# Minibinder variants against a type I restriction-modification specificity protein

The target was a bacterial type I restriction modification DNA specificity domain-containing protein.

Target sequence: MRGKLVKQDPNDEPASVLLEKIKAEKQELIKEKKIKKTKPLPPITYDEKPFDIPDSWEWVRLGDVLDVRDGTHGTPKYVSDGVPLVTAKNLRNGKIDFSNIKYISESDAKKINERSQVNENDVLFAMIGTIGNPVLVNTDRIFSIKNVALLKANTLINMRFVYMYILTIQDLLLKNASGGNQKFLSLRKINKLPFSLPPLPEQVKIIKMVNSLFDKGKF

Starting binder sequence: MSKDELEKLKVENEKGLFELLYKAAAIGDKIDKGYLTDEEAKQAIDELERILKELEELREEIIENQ

Structure prediction before any mutation:
Amino acid sequence: MRGKLVKQDPNDEPASVLLEKIKAEKQELIKEKKIKKTKPLPPITYDEKPFDIPDSWEWVRLGDVLDVRDGTHGTPKYVSDGVPLVTAKNLRNGKIDFSNIKYISESDAKKINERSQVNENDVLFAMIGTIGNPVLVNTDRIFSIKNVALLKANTLINMRFVYMYILTIQDLLLKNASGGNQKFLSLRKINKLPFSLPPLPEQVKIIKMVNSLFDKGKF
Amino acid sequence: MSKDELEKLKVENEKGLFELLYKAAAIGDKIDKGYLTDEEAKQAIDELERILKELEELREEIIENQ
């Protein structure tokens, strides 16, 4: 059966057109002051392209196509009953581990979440310690993040595809981290990460095939 | 295998499936566009067949461990 691999649909909108739509939407959000205006990111260099991609795909900077944020870098006062504070220790095996977690006041959480509110379908990953370990958020529970990167969901990119991409580049994340024994990965470095962007229908098809092959007990 | 080890294996298997399917999609599009020389097309098809074999082996491993 040929349907076992993703086939390119020649009528699909190429990633170059998708990228223009993403940039236009980002520009509108900047005009509405929902996203800060940022400096242009450098173009992808040849040595940053680990493999050849189809003409319908694009090499882009992650920050050109996603709204990249982080939570607090400082430590709020811990409380016994409050809002969970998610850190690298709580990102495990594709999930948020709430079982051994610190809490902060609702006031501190509200302040942190003004620019780093986490919603379902956002992607999180650790910026310090065990860098990476992404999570695709599948809870509506309220929490704050510390030293955790936040990739905000949008309708133009499949966020499960983004989650899987971050999984595949964990070694690249470590190589881009700074410091000696305690490595950290800055937002500046995260925004510059290369990303091979397929057309949106292709992203969806790839994810459907992963789900089918992984969860299939029907064969 | 502990619960933690099983969850880690699940994530590793998802990563493996994605990597192989991502590569296969890139190769398939190159073949469909038809701008390859005969030698380049043969190499692309050979790599795709290798990827398909790896996908089937990984799928079988996933089913066995469920």
């Amino acid at each position: 059966m040929r349907g076992k691999l993703v086939k390119q649909d020649p009528n699909d909108e190429p990633a170059s057109v998708l990228l223009e739509k993403i940039k236009a939407e980002k520009q509108e959000l900047i005009k509405e002051k929902k996203i800060k205006k940022t400096k242009p990111l450098p173009p992808i260099t040849y040595d940053e392209k680990p493999f050849d991609i189809p003409d319908s795909w694009e090499w882009v900077r992650l920050g050109d196509v996603l709204d990249v944020r982080d939570g607090t870098h400082g430590t709020p006062k811990y409380v016994s009953d409050g809002v969970p504070l998610v850190t690298a220790k709580n990102l495990r095996n594709g999930k948020i581990d709430f079982s051994n977690i610190k809490y902060i006041s609702e006031s501190d959480a509200k302040k942190i979440n003004e620019r780093s509110q986490v919603n379902e379908n956002d992607v999180l990953f650790a910026m310090i310690g065990t860098i990476g370990n992404p999570v695709l958020v599948n809870t509506d529970r309220i929490f704050s993040i510390k030293n955790v990167a936040l990739l905000k969901a949008n309708t133009l990119i499949n966020m499960r595809f983004v989650y899987m991409y971050i999984l595949t580049i964990q070694d690249l994340l470590l190589k881009n981290a700074s410091g000696g024994n305690q490595k950290f990965l800055s937002l500046r470095k995260i925004n510059k990460l290369p990303f091979s962007l397929p057309p949106l229908p292709e992203q969806v098809k790839i994810i459907k095939m992963v789900n089918s092959l992984f969860d299939k007990g029907k064969f | 295998m502990s619960k933690d080890e099983l969850e880690k294996l699940k994530v590793e298997n998802e990563k493996g499936l994605f990597e192989l399917l991502y590569k296969a999609a890139a190769i398939g599009d190159k073949i469909d566009k038809g701008y390859l020389t005969d030698e380049e097309a043969k190499q692309a098809i050979d790599e795709l067949e290798r990827i398909l074999k790896e996908l089937e082996e990984l799928r079988e491993e996933i089913i066995e461990n469920q």

All structures and outcomes here are model predictions, and none has been tested experimentally.

## The central hydrophobic patch

The first variant was Leu21Ile, in the binder's first helix, where leucine touched the target's Met209, Val210 and Leu213. It was predicted to leave the binder about as potent as the starting design, which remained the running best. Isoleucine kept Met209 and reached Ile206 in place of the others, apparently an even trade of hydrophobic contacts.

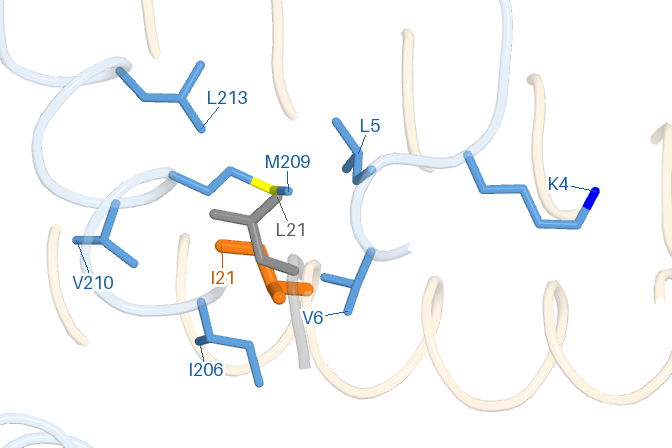
Leu21Ile near the target's Ile206, Met209, Val210 and Leu213, with the old side chain gray, the new one orange and target residues blue. The close-ups each come from a single predicted structure, whose polar contacts are dashed; a bond that most other predictions lack is treated as absent in the text.

Phe18Tyr added a hydroxyl to a ring nestled among the target's Phe161, Met164, Tyr165, Thr168, Ile206, Ile207 and Val210. Modelling flagged it as probably far looser than the running best. No reliable bound arrangement emerged, perhaps because this largely nonpolar pocket had neither room nor a partner for the hydroxyl.

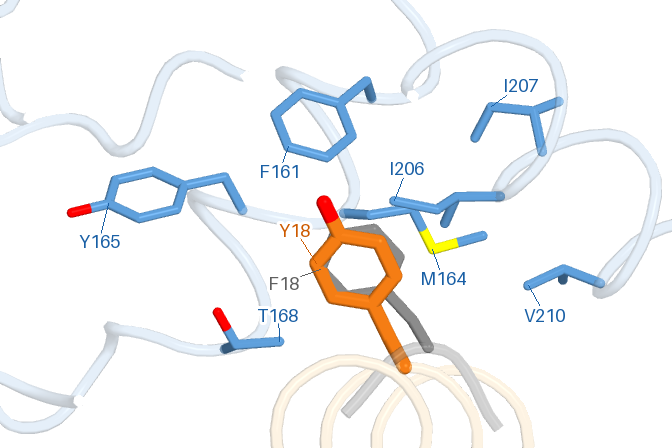
Phe18Tyr among the target's Phe161, Met164, Tyr165 and Ile206.

## The margins of the patch

Glu7His replaced a glutamate that lay against the target's Asn93 and formed a salt bridge with its Lys95. The substitution pushed predicted binding downward. Histidine hydrogen-bonded to Lys95, while the binder's Asp4 lost its hydrogen bond to Asn93, so the ring may have unsettled this polar edge.

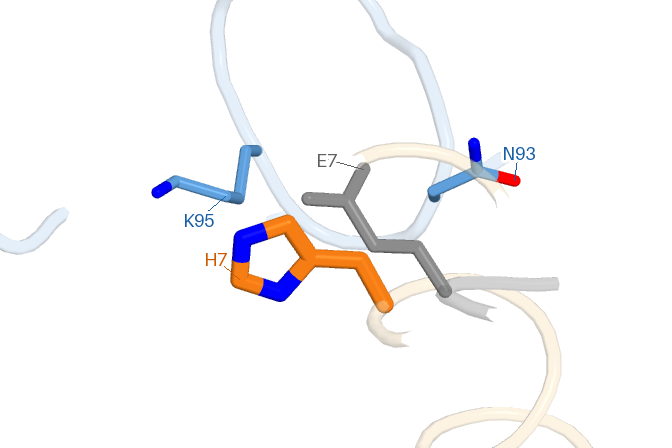
Glu7His beside the target's Asn93 and Lys95.

Leu17Phe enlarged a side chain resting on the target's Val210, Leu213 and Phe214. Afterward the binder was expected to bind tighter, and this became the running best. Phenylalanine met the same residues, and nearby the binder's Glu14 gained a hydrogen bond to the target's Tyr163. The ring may have covered the patch better than leucine, though the contacts did not settle the cause.

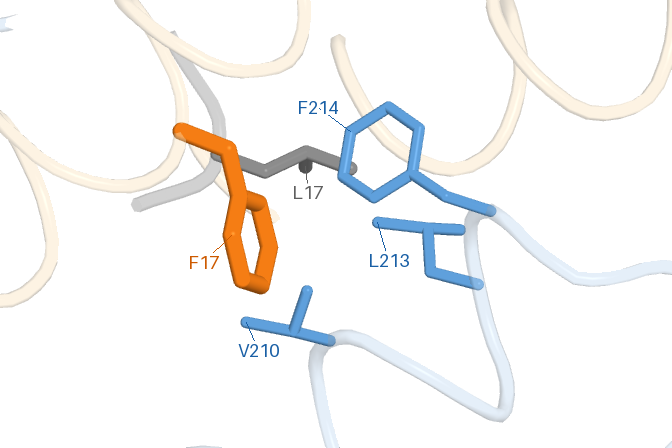
Leu17Phe against the target's Val210, Leu213 and Phe214.

Gly28Phe put a ring where the binder had no consistent contact with the target. It was predicted to make the binder less potent than the running best. Phenylalanine reached the target's Lys4, but the binder's Leu21 lost Met209 and its Glu14 no longer rested against Tyr163. The added bulk may have nudged the helix out of position.

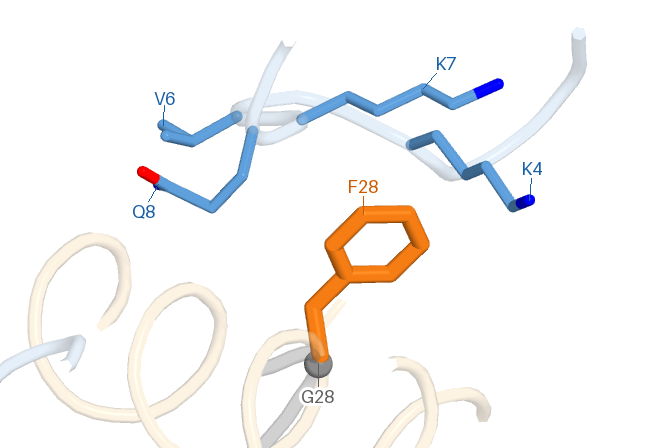
Gly28Phe near the target's Lys4, Val6, Lys7 and Gln8.

## The surface from Trp57 to Thr168 of the target

Tyr22Gln removed a ring that touched the target's Phe51, Ile53, Trp57 and Tyr165 and hydrogen-bonded to its Ser196. The variant came out as probably indistinguishable from the running best in predicted binding. Glutamine retained Phe51, Trp57 and the Ser196 bond, suggesting that the ring was dispensable.

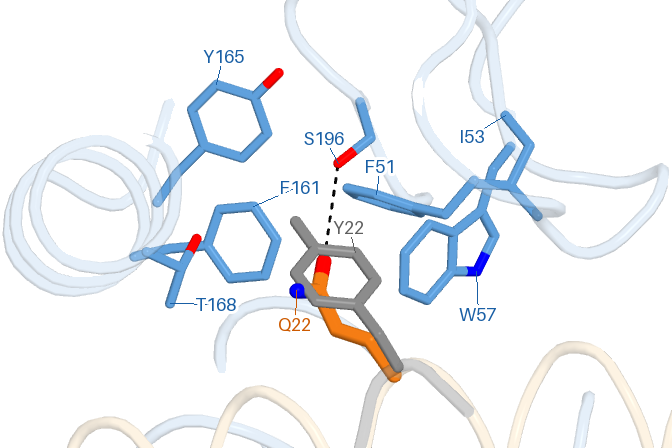
Tyr22Gln near the target's Phe51, Trp57, Tyr165 and Ser196.

Phe18Leu shrank the residue in the pocket lined by the target's Phe161, Met164, Tyr165, Thr168 and Ile206. It lowered computed binding. Leucine kept most of these neighbours but lost Ile206, so it was probably too small to fill the space.

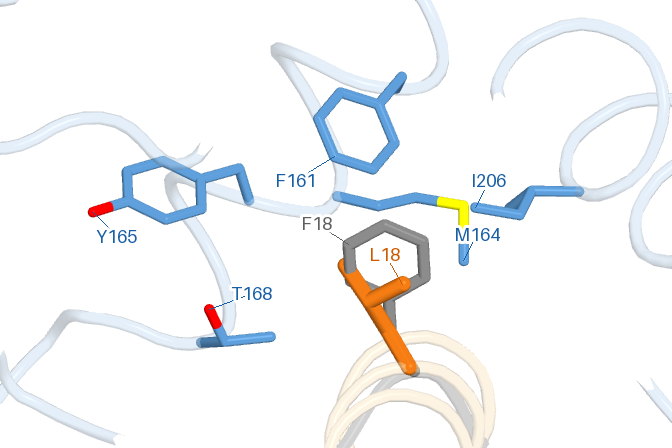
Phe18Leu among the target's Phe161, Met164, Tyr165, Thr168 and Ile206.

Phe18Gln placed an amide in the same pocket, where phenylalanine spanned from the target's Phe161 to Ile206. After it, the binder was expected to bind far more loosely. The model could not place the binder with confidence. As with tyrosine, burying a polar group here seemed costlier than leaving space unfilled.

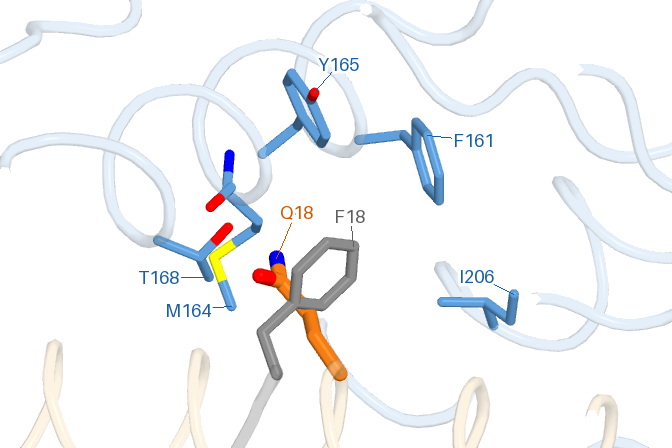
Phe18Gln laid onto the earlier design's pose, with the target's Phe161, Met164, Tyr165 and Ile206.

Lys15His changed a lysine lying across the target's Leu167 and Thr168. It was predicted to render the binder much less potent. Histidine kept both neighbours and even hydrogen-bonded to the side chain and backbone of Thr168, while the binder's Glu14 lost Tyr163. These contacts did not explain so large a drop, although a rigid ring may have fitted awkwardly.

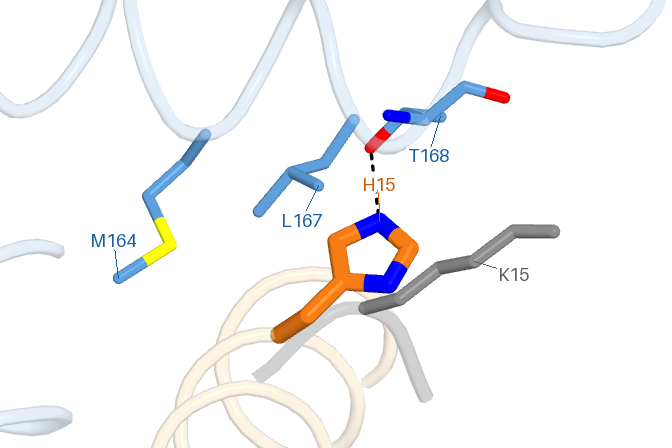
Lys15His beside the target's Met164, Leu167 and Thr168.

Tyr22Leu exchanged the tyrosine that touched the target's Phe51, Ile53, Trp57, Tyr165 and Ser196 for a smaller, nonpolar residue. Modelling flagged it as probably tighter, and it became the running best, with Phe17 carried along. Leucine gave up the Ser196 hydrogen bond and settled against Phe51, Trp57 and Phe161, while the binder's Phe18 regained Val210. A compact hydrocarbon seemed to suit these aromatic rings better than tyrosine or glutamine.

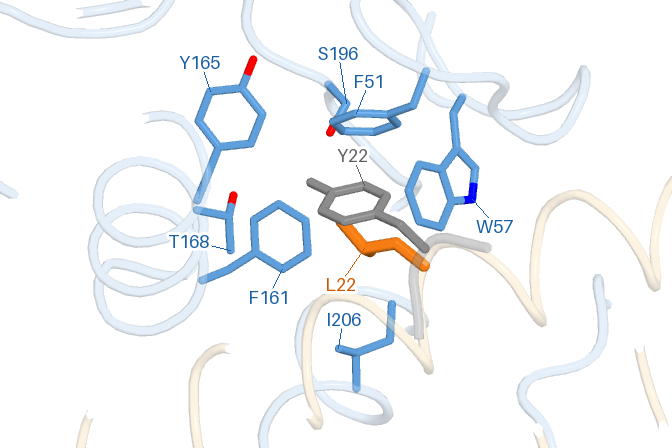
Tyr22Leu near the target's Phe51, Trp57, Phe161 and Ser196.

## The N-terminal half of the binder's first helix

Glu7Gly removed the side chain that touched the target's Asn93 and paired with its Lys95. Predicted binding went essentially nowhere. Glycine only grazed Asn93, so the salt bridge appeared to contribute little. The earlier loss with histidine therefore more likely reflected the ring than the missing charge.

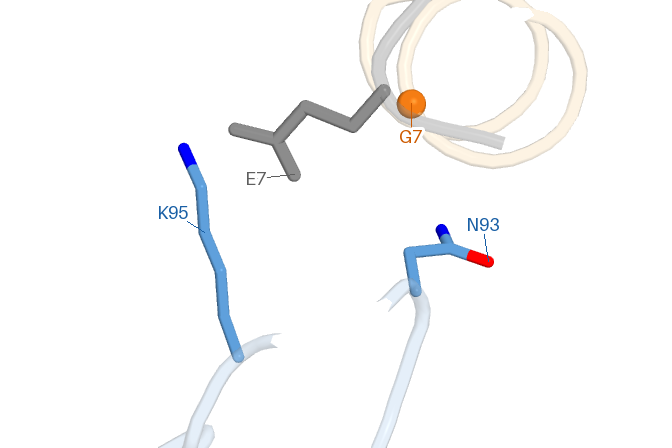
Glu7Gly beside the target's Asn93 and Lys95.

Asp4Tyr replaced an aspartate that formed a salt bridge with the target's Arg92 and a hydrogen bond with its Asn93. The binder was then expected to bind much as before. Tyrosine lay against both residues and hydrogen-bonded to Asn93 through its backbone, which may have offset the lost charge pair.

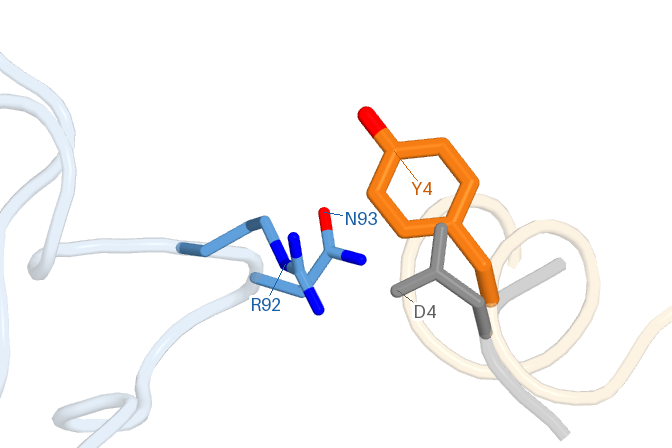
Asp4Tyr beside the target's Arg92 and Asn93.

Lys15Arg kept a positive charge on the residue crossing the target's Leu167 and Thr168. The modelled binder was about as potent as the running best. Arginine made the same contacts, as might be expected of another long, flexible side chain.

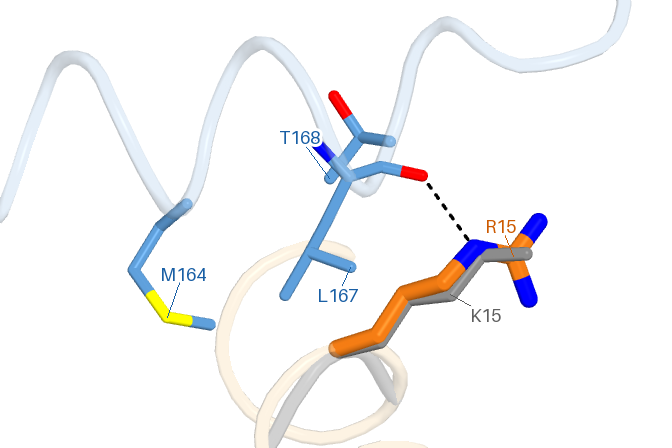
Lys15Arg beside the target's Met164, Leu167 and Thr168.

Asn13Leu changed a polar residue that only brushed the target's Leu213 and Phe214. It was flagged as probably tighter in the predictions and joined Phe17 and Leu22 in the running best. Leucine rested on Phe214 and Phe219, and the binder's Lys10 also reached Phe219. Although the binder's Phe17 lost Met209 and Val210, covering the aromatic rings at the target's C-terminus likely outweighed that.

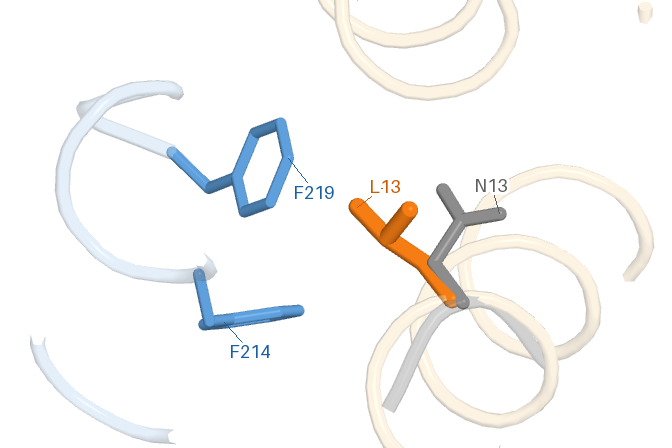
Asn13Leu against the target's Phe214 and Phe219.

## The target's C-terminal helix and nearby surface

Leu21Val shortened the side chain touching the target's Met209 and Val210. Computed binding hardly moved. Valine kept both and added Ile206. Together with isoleucine, this suggested that the site accepted branched aliphatic residues of differing size.

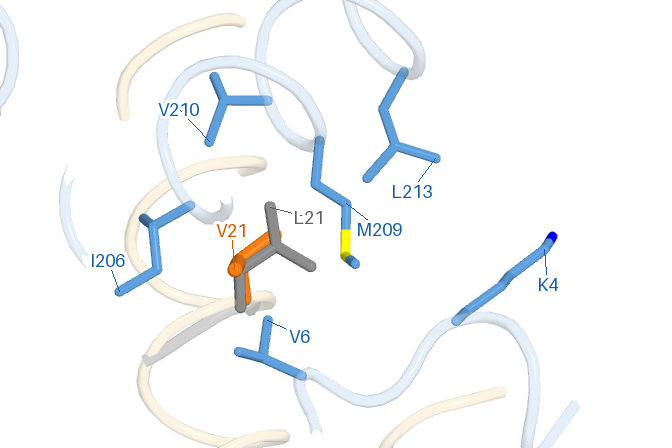
Leu21Val near the target's Ile206, Met209 and Val210.

Lys15Gly stripped away the side chain lying over the target's Leu167 and Thr168. After this, the binder was expected to bind about as before. Glycine made only faint contact with those residues and Met164. Lysine thus seemed to add little, and histidine had probably introduced a problem of its own.

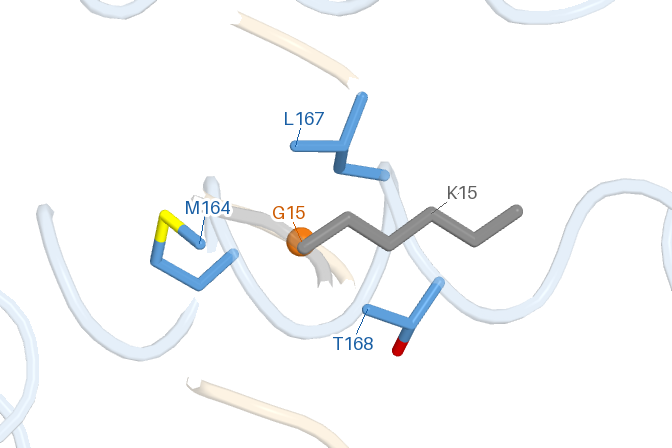
Lys15Gly beside the target's Met164, Leu167 and Thr168.

Phe17Ile replaced the ring that now rested on the target's Leu213 and Phe214. It was predicted to leave potency roughly unchanged. Isoleucine kept both and reached Val210, while the binder's Lys10 and Leu13 lost Phe219. With Leu13 present, an aromatic ring was apparently not required at position 17, despite its earlier advantage over leucine.

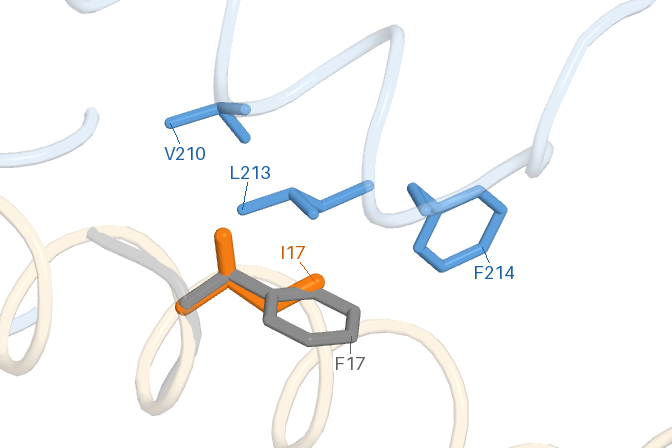
Phe17Ile against the target's Val210, Leu213 and Phe214.

Lys10Ala trimmed a lysine that touched the target's Phe214 and Phe219. In predicted binding, it was probably indistinguishable from the running best. Alanine kept only Phe214, suggesting that lysine's long chain and charge mattered little.

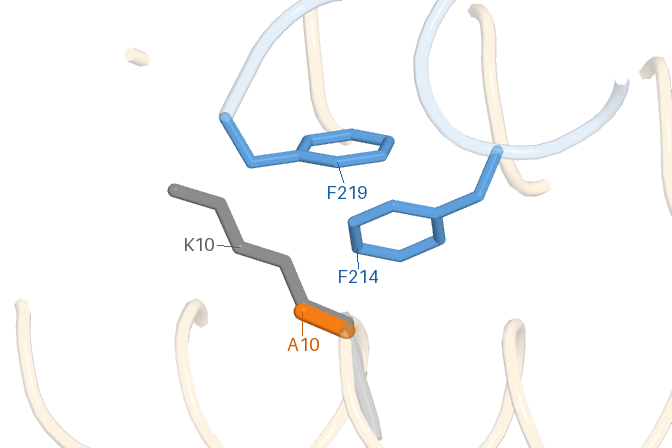
Lys10Ala beside the target's Phe214 and Phe219.

## The whole interface

The overall best design carried Leu17Phe, Tyr22Leu and Asn13Leu. It was predicted to bind far better than the starting design, with a confidently modelled interface.

Final binder sequence: MSKDELEKLKVELEKGFFELLLKAAAIGDKIDKGYLTDEEAKQAIDELERILKELEELREEIIENQ

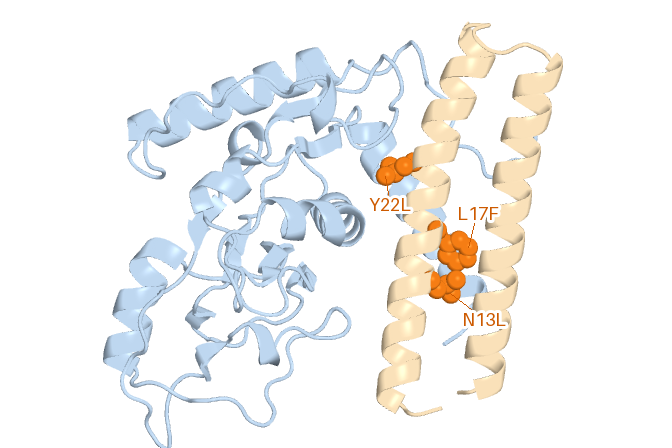
The final complex, with the target pale blue, the binder pale orange and the side chains that differ from the start as orange spheres.

The predictions favored a continuous hydrophobic face along the binder's first helix, centred on Phe18 in the pocket around the target's Phe161, Met164, Tyr165 and Ile206. Around it, they favored leucine at binder position 13 against Phe214 and Phe219, and leucine at 22 against Phe51, Trp57 and Phe161. Position 17 did well with phenylalanine or, alongside Leu13, isoleucine, and position 21 accepted leucine, isoleucine or valine.

The charged residues at binder positions 4, 7, 10 and 15 could each be replaced individually with little predicted effect, and extra hydrogen bonds did not guarantee a gain. The predictions argued against polar groups or the smaller leucine at position 18, histidine at 7 and especially at 15, and a bulky ring at 28.